# Shaping a nanobody against YoeB

A histidine flanked by two tyrosines, at the very end of the chain, marks this site on YoeB, a putative bacterial mRNA interferase. Our binder is a nanobody, numbered sequentially along its chain. Every structure and effect on binding here comes from a prediction model, and none is measured.

Target: MPSDERPLKLTWTLAAWEDYQYWQSQDKKTLKRINALIQDCLRHPFEGIGKPEPLRENLSGFWSRRIDETHRLVYCVDGEALVVIACRYHY

Starting nanobody: QVQLQESGGGLVEAGGSLRLSCLGSGLTKRLFIVGWFRQAPGKEREFVASILWEFGFTNYADSVKGRFTISRDNAKNTVYLQMSSLKPEDTAVYYCAGLRGPYTVVWGQGTQVTVSS

Co-folded model of the target and the binder:
């Protein structure tokens, strides 16, 4: 039986929420991309769309997915929470 | 301008303890992740520990798990690394580092920790 009774909780840092609000006002296409990445993260945090990869050597335990050439979704999993850390910038 | 300043390094006997501090000026909401790294002479810099500022989520290198504890004090804008059961192989320059803004890693200047046998 699949274990669907404990979905990951979506959690935002304040900075990530500010990034998200920026996209709400500036670019609907980018916002839709971020939403798709988050949905996929909730199902498969470490594989899927956006080329998930560990954040570079300086910040162990954190992951990124590509929003576009310039922007990244940065997140981690802490227990049963998906924590969105940033969704703007990050080369 | 965000700056990180380490303190608390020094000479300590094997088995002893030491607490490093990383004071950040301008830290407010801009520094999301703070970590400690170390570099021994002739070796590459290696990750030691990190803390997600807002939620207190921590990560540790396997080599220090159970011996080192990272913590923060929001009121003092300070991150601590409590080191216990120190070994000579822990001898290194310890650097505080933080992610500030979209892509900026801010590094401190380092503090020397020397563990004698």
């Amino acid at each position: 039986m699949p274990s669907d009774e404990r979905p990951l909780k979506l959690t935002w840092t304040l900075a990530a929420w500010e990034d998200y609000q920026y996209w709400q006002s500036q670019d609907k296409k980018t916002l839709k991309r971020i939403n798709a990445l988050i949905q996929d993260c909730l199902r498969h945090p470490f594989e899927g769309i956006g080329k998930p990869e560990p954040l570079r050597e300086n910040l162990s335990g954190f992951w990124s997915r590509r929003i576009d050439e310039t922007h990244r979704l940065v997140y981690c999993v802490d227990g049963e929470a998906l924590v969105v850390i940033a969704c703007r910038y990050h080369y | 301008q965000v700056q990180l300043q380490e303190s608390g390094g020094g000479l300590v006997e094997a088995g002893g303890s030491l607490r490093l501090s990383c004071l950040g000026s301008g830290l407010t909401k801009r520094l999301f992740i703070v970590g400690w790294f170390r570099q021994a002479p002739g070796k590459e810099r290696e990750f030691v520990a990190s803390i997600l500022w807002e939620f207190g989520f921590t990560n540790y290198a396997d080599s220090v798990k159970g011996r080192f504890t990272i913590s923060r004090d929001n009121a003092k804008n300070t991150v601590y690394l409590q080191m216990s059961s120190l070994k000579p192989e822990d001898t290194a320059v310890y650097y505080c580092a933080g992610l500030r803004g979209p892509y900026t890693v801010v590094w401190g200047q380092g503090t020397q920790v020397t563990v004698s046998s």

Each step mutates the best design so far, called the reference, and is judged against it.

## Step 1: F32→L

What happens when an aromatic residue in CDR1 becomes leucine?

Prediction: Affinity is plainly higher. The starting nanobody has no reliable placement, whereas this one docks with L32 against target I85. Leucine may fit that hydrophobic strand better than a rigid ring. This becomes the reference.

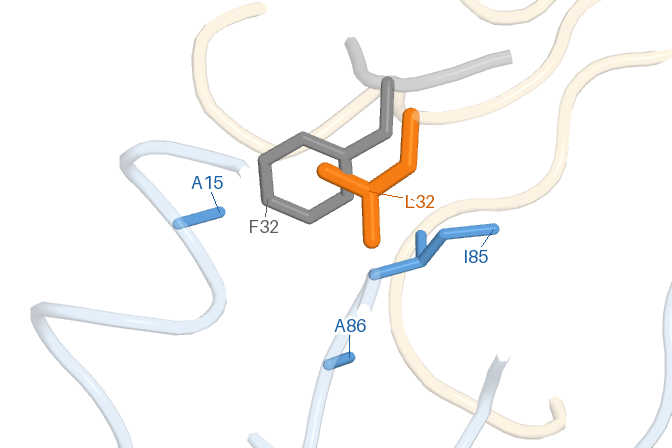
F32→L near target A15, I85 and A86, with the old side chain gray, the new one orange and target residues blue. The close-ups each come from a single predicted structure, whose polar contacts are dashed; the description keeps to bonds found in a majority of the models.

## Step 2: R30→G

Can CDR1 do without this arginine?

Prediction: The mutation is damaging. R30 forms a salt bridge with target D19, hydrogen-bonds to the A15 backbone, and both bonds to and rests on H90. Glycine has no side chain for these jobs, which probably explains why the model cannot settle on a pose.

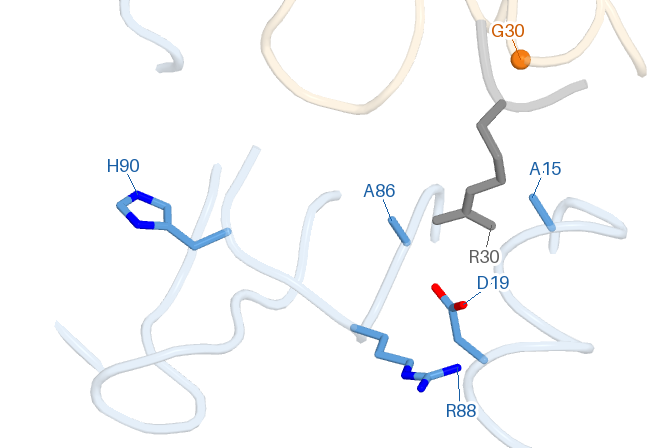
R30→G near target A15, D19, A86, R88 and H90.

## Step 3: E54→M, P102→L and Y103→D

How does one mutation in CDR2 combine with two in CDR3?

Prediction: The trio scores far below the reference. E54 normally lies against target T13 and L14, bonding to the L14 backbone, while P102 and Y103 both cover target R72 and Y89. No dependable pose survives, and the blame cannot be divided.

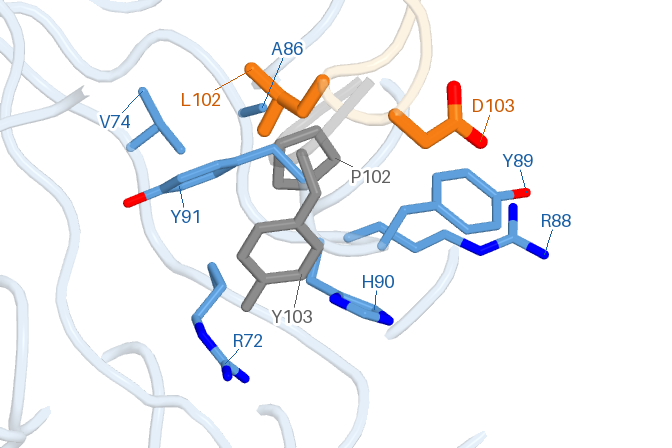
P102→L and Y103→D near target R72, V74, A86 and R88 to Y91.

## Step 4: L32→N

Would a polar residue of similar size suit this CDR1 position?

Prediction: Affinity is lower. Leucine leans on target I85, but with asparagine the docking becomes uncertain. An amide presumably gains little beside a side chain that offers no hydrogen bonds.

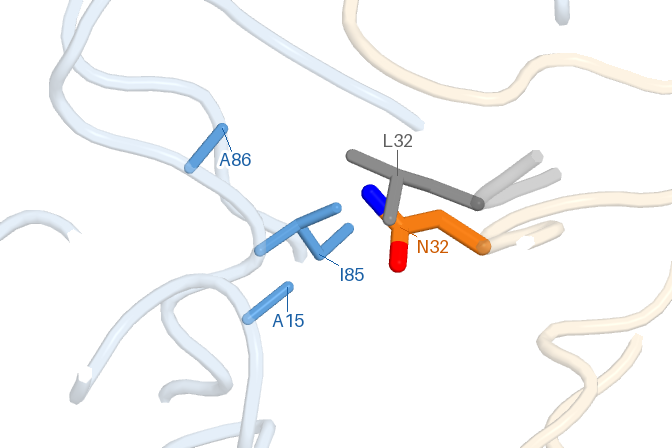
L32→N near target A15, I85 and A86.

## Step 5: Y103→L

What does leucine do in place of this CDR3 tyrosine?

Prediction: It is tolerated, with affinity about unchanged. The hydrogen bond and packing with target R72 disappear, but leucine keeps Y89 and reaches R56, while binder F37 picks up target E57. These exchanges may cancel out. The reference keeps tyrosine.

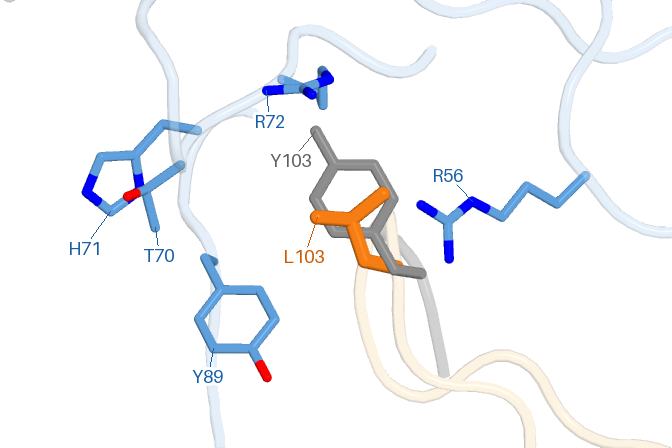
Y103→L near target R56, T70, H71, R72 and Y89.

## Step 6: R30→M and L52→N

Suppose CDR1 loses a charge while CDR2 gains an amide?

Prediction: The pair is strongly disfavored. Methionine cannot reproduce the salt bridge to target D19, and asparagine replaces a leucine nestled against target F62 and I85. Either could account for the lack of a credible pose.

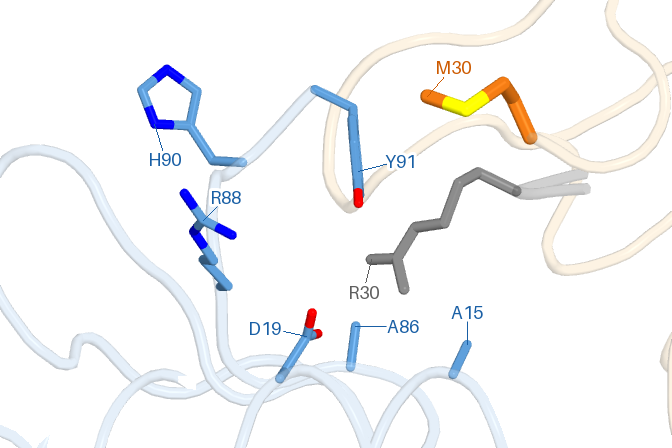
R30→M near target A15, D19, A86, R88, H90 and Y91.

## Step 7: P102→N

What follows from exchanging the CDR3 proline for asparagine?

Prediction: The exchange is advantageous. Proline touches target R72, V74 and Y89. Asparagine keeps only Y89 of these, but both it and binder G101 now make backbone-to-backbone hydrogen bonds with target H90. Removing the ring frees a backbone NH and may let the loop align with the target's tail. N102 is carried forward.

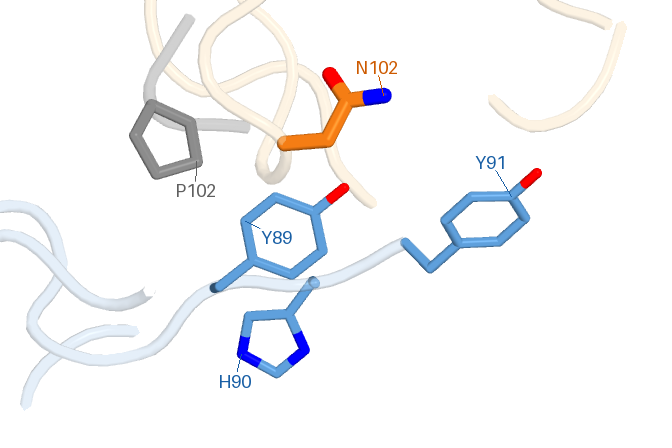
P102→N near target Y89, H90 and Y91, with the old binder laid onto the new pose.

## Step 8: V105→D

How does an acid fare late in CDR3?

Prediction: Affinity is much lower. Valine rests against target E57, whereas aspartate finds no lasting partner, and binder R30 also loses target H90. Repulsion between the two acids is a likely cause.

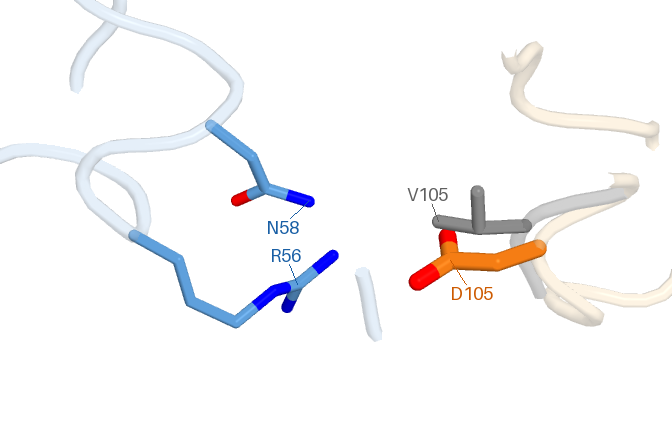
V105→D near target R56 and N58, with the old binder laid onto the new pose.

## Step 9: R30→I and Y103→D

What if CDR1 gains a branched residue and CDR3 an acid?

Prediction: Together they are expected to reduce affinity sharply. R30 now contacts target H90, albeit near the like-charged R88, and isoleucine holds nothing steadily. Y103 bonds to the backbones of target R72 and Y89, whereas aspartate only rests on Y91. The pose shifts, and neither mutation can be singled out.

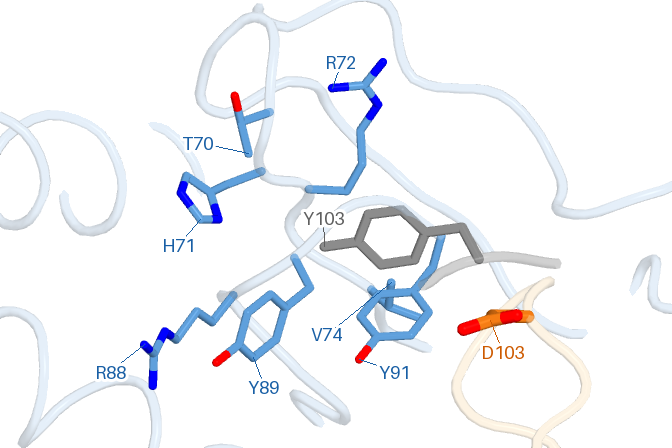
Y103→D near target T70, H71, R72, V74, R88, Y89 and Y91.

## Step 10: L99→Y, R100→L and G101→R

What comes of rewriting three consecutive CDR3 residues?

Prediction: The design scores far above the reference. Y99 extends leucine's contact with target L59 to L55 and V74, while position 100 has no steady contact before or after. R101 keeps glycine's backbone bond to target H90 and adds the contacts R30 had in step 2, with target A15, D19 and H90. Binder R30 moves to the backbone of target Y91.

Broader hydrophobic cover and a salt bridge may both contribute, but neither is tested alone. All three mutations enter the reference.

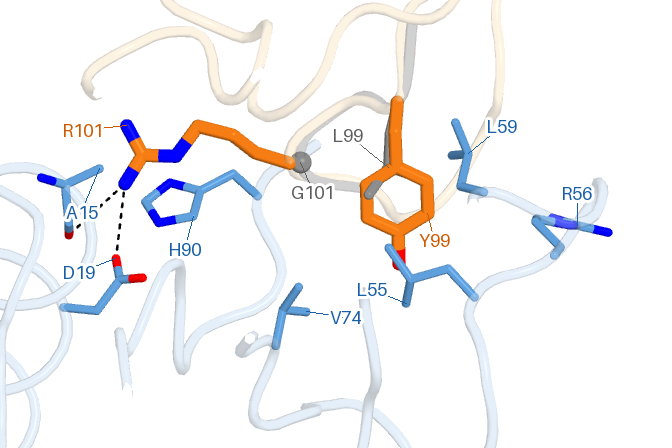
G101→R and L99→Y near target A15, D19, L55, R56, L59, V74 and H90.

## Step 11: N102→W

How does tryptophan behave in the middle of CDR3?

Prediction: The calculation disfavors it. Asparagine sits against target Y89, but tryptophan only grazes H90, and binder R30, L32 and E54 each lose a contact. The large ring may be hard to seat beside the tail.

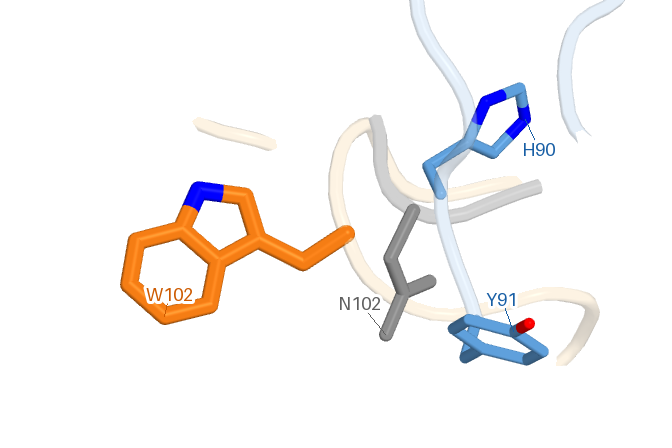
N102→W near target H90 and Y91, with the old binder laid onto the new pose.

## Step 12: Y103→V

Can valine stand in for this CDR3 tyrosine?

Prediction: Affinity falls below that of the reference. Tyrosine packs against target R72 and Y89 and bonds to their backbones, while valine merely brushes H90 and Y91. Since leucine is tolerated in an earlier reference, reach may matter more than the ring itself.

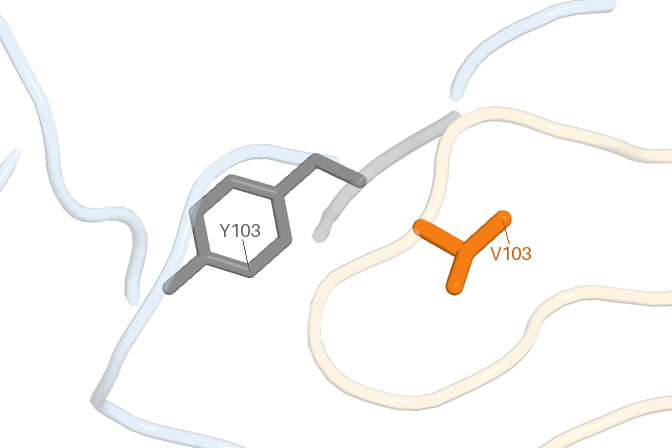
Y103→V, with the old binder laid onto the new pose and no target residue close enough to draw.

## Step 13: L52→I and F55→I

What do two isoleucines do in CDR2?

Prediction: They are expected to enhance affinity. I52 retains leucine's contacts with target F62 and I85. I55 keeps target T13 but gives up phenylalanine's T11 and V83. The contacts do not explain the gain or say which mutation supplies it. Both are kept.

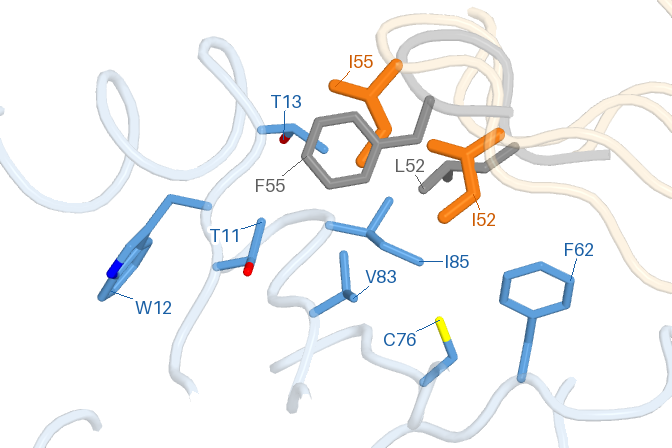
L52→I and F55→I near target T11, W12, T13, F62, C76, V83 and I85.

## Step 14: Y99→R

Does arginine suit the start of CDR3?

Prediction: It is severely damaging. Arginine bonds to target N58 and still touches L59, but abandons L55 and V74. One polar contact seems poor compensation for uncovering that hydrophobic patch.

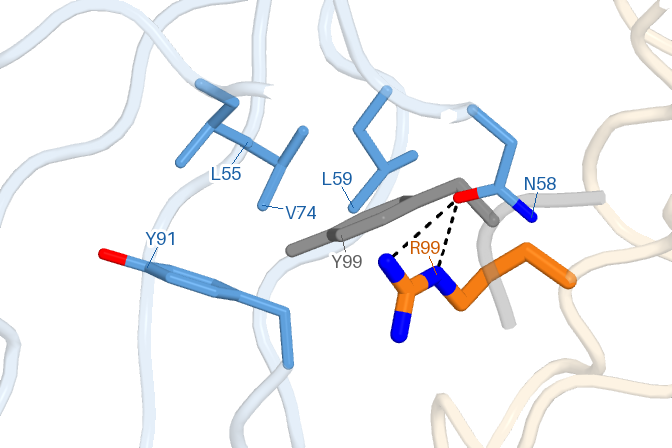
Y99→R near target L55, N58, L59, V74 and Y91.

## Step 15: I33→W and G35→F

What is the effect of two new aromatic rings at the end of CDR1?

Prediction: Affinity is far lower. W33 trades isoleucine's contact with target F62 for L55, V74 and I85, and F35 reaches target L59 where glycine has no steady partner. However, binder R45 loses its salt bridge to target E57, and binder E54 its bond to T13. The combined bulk may disturb the surrounding fit.

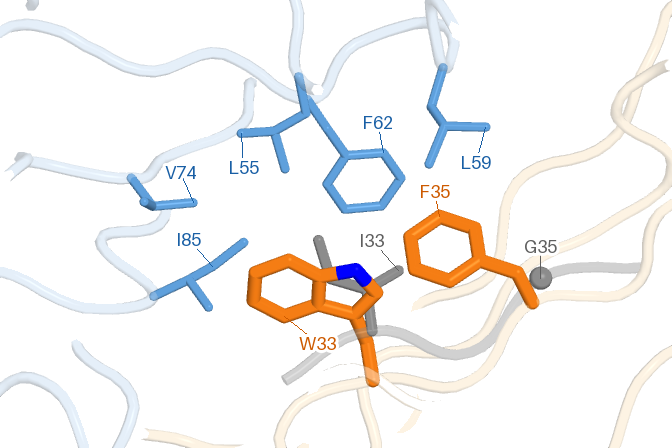
I33→W and G35→F near target L55, L59, F62, V74 and I85.

## Step 16: N102→I

How does isoleucine compare with asparagine in CDR3?

Prediction: It scores far below the reference. Position 102 leaves target Y89 and the H90 backbone for L59, F62, V74 and I85. The pose shifts, and binder L32 loses target I85 and A86. Isoleucine appears to draw the loop into the hydrophobic patch at the expense of existing contacts.

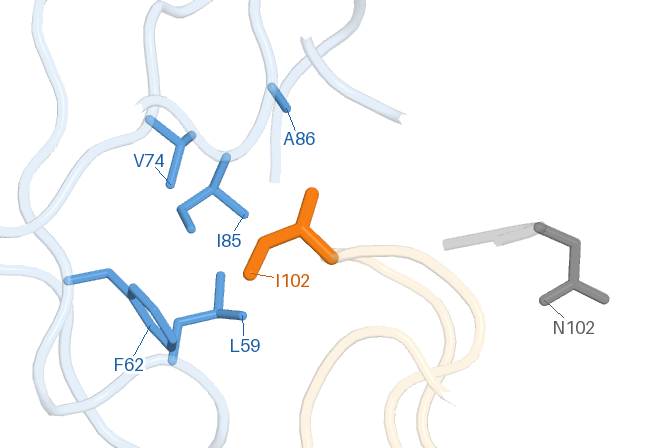
N102→I near target L59, F62, V74, I85 and A86, with the old binder laid onto the new pose.

## What this target wants

The best design is the reference from step 13, carrying F32→L, L52→I, F55→I, L99→Y, R100→L, G101→R and P102→N. Its interface is confidently modelled, and its predicted affinity is far higher than at the start.

Final nanobody: QVQLQESGGGLVEAGGSLRLSCLGSGLTKRLLIVGWFRQAPGKEREFVASIIWEIGFTNYADSVKGRFTISRDNAKNTVYLQMSSLKPEDTAVYYCAGYLRNYTVVWGQGTQVTVSS

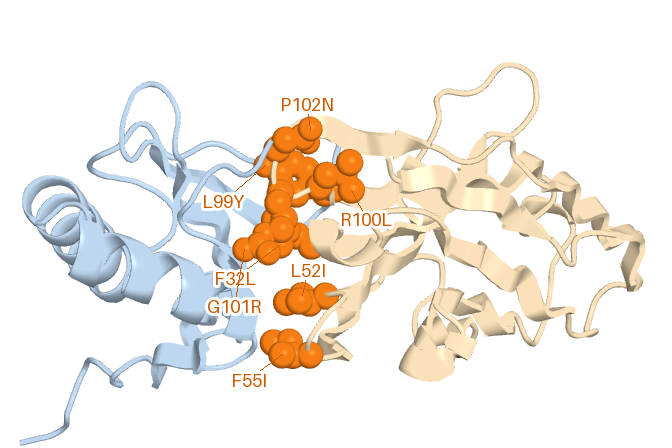
The final complex, with the target pale blue, the binder pale orange and side chains that differ from the start as orange spheres.

The predictions favor well-fitted hydrophobic cover: medium aliphatic residues at binder positions 32, 33 and 52 over target F62, I85 and A86, and tyrosine at 99 over target L55, L59 and V74.

At the target's tail, they favor an arginine bridging D19 and H90, finally supplied by binder position 101. Asparagine at 102 allows backbone pairing with H90, and position 103 needs enough reach for target Y89, with tyrosine also bonding to the backbone there. Around the rim, binder E54 bonds to target T13, L14 and A15, while binder R45, V105 and W107 meet target E57.

The calculations argue against a polar residue at binder position 32, arginine at 99, an acid at 105, valine at 103, tryptophan or isoleucine at 102, and paired aromatics at 33 and 35. Extra hydrophobic contact is disfavored here when it comes with the loss of the surrounding hydrogen bonds.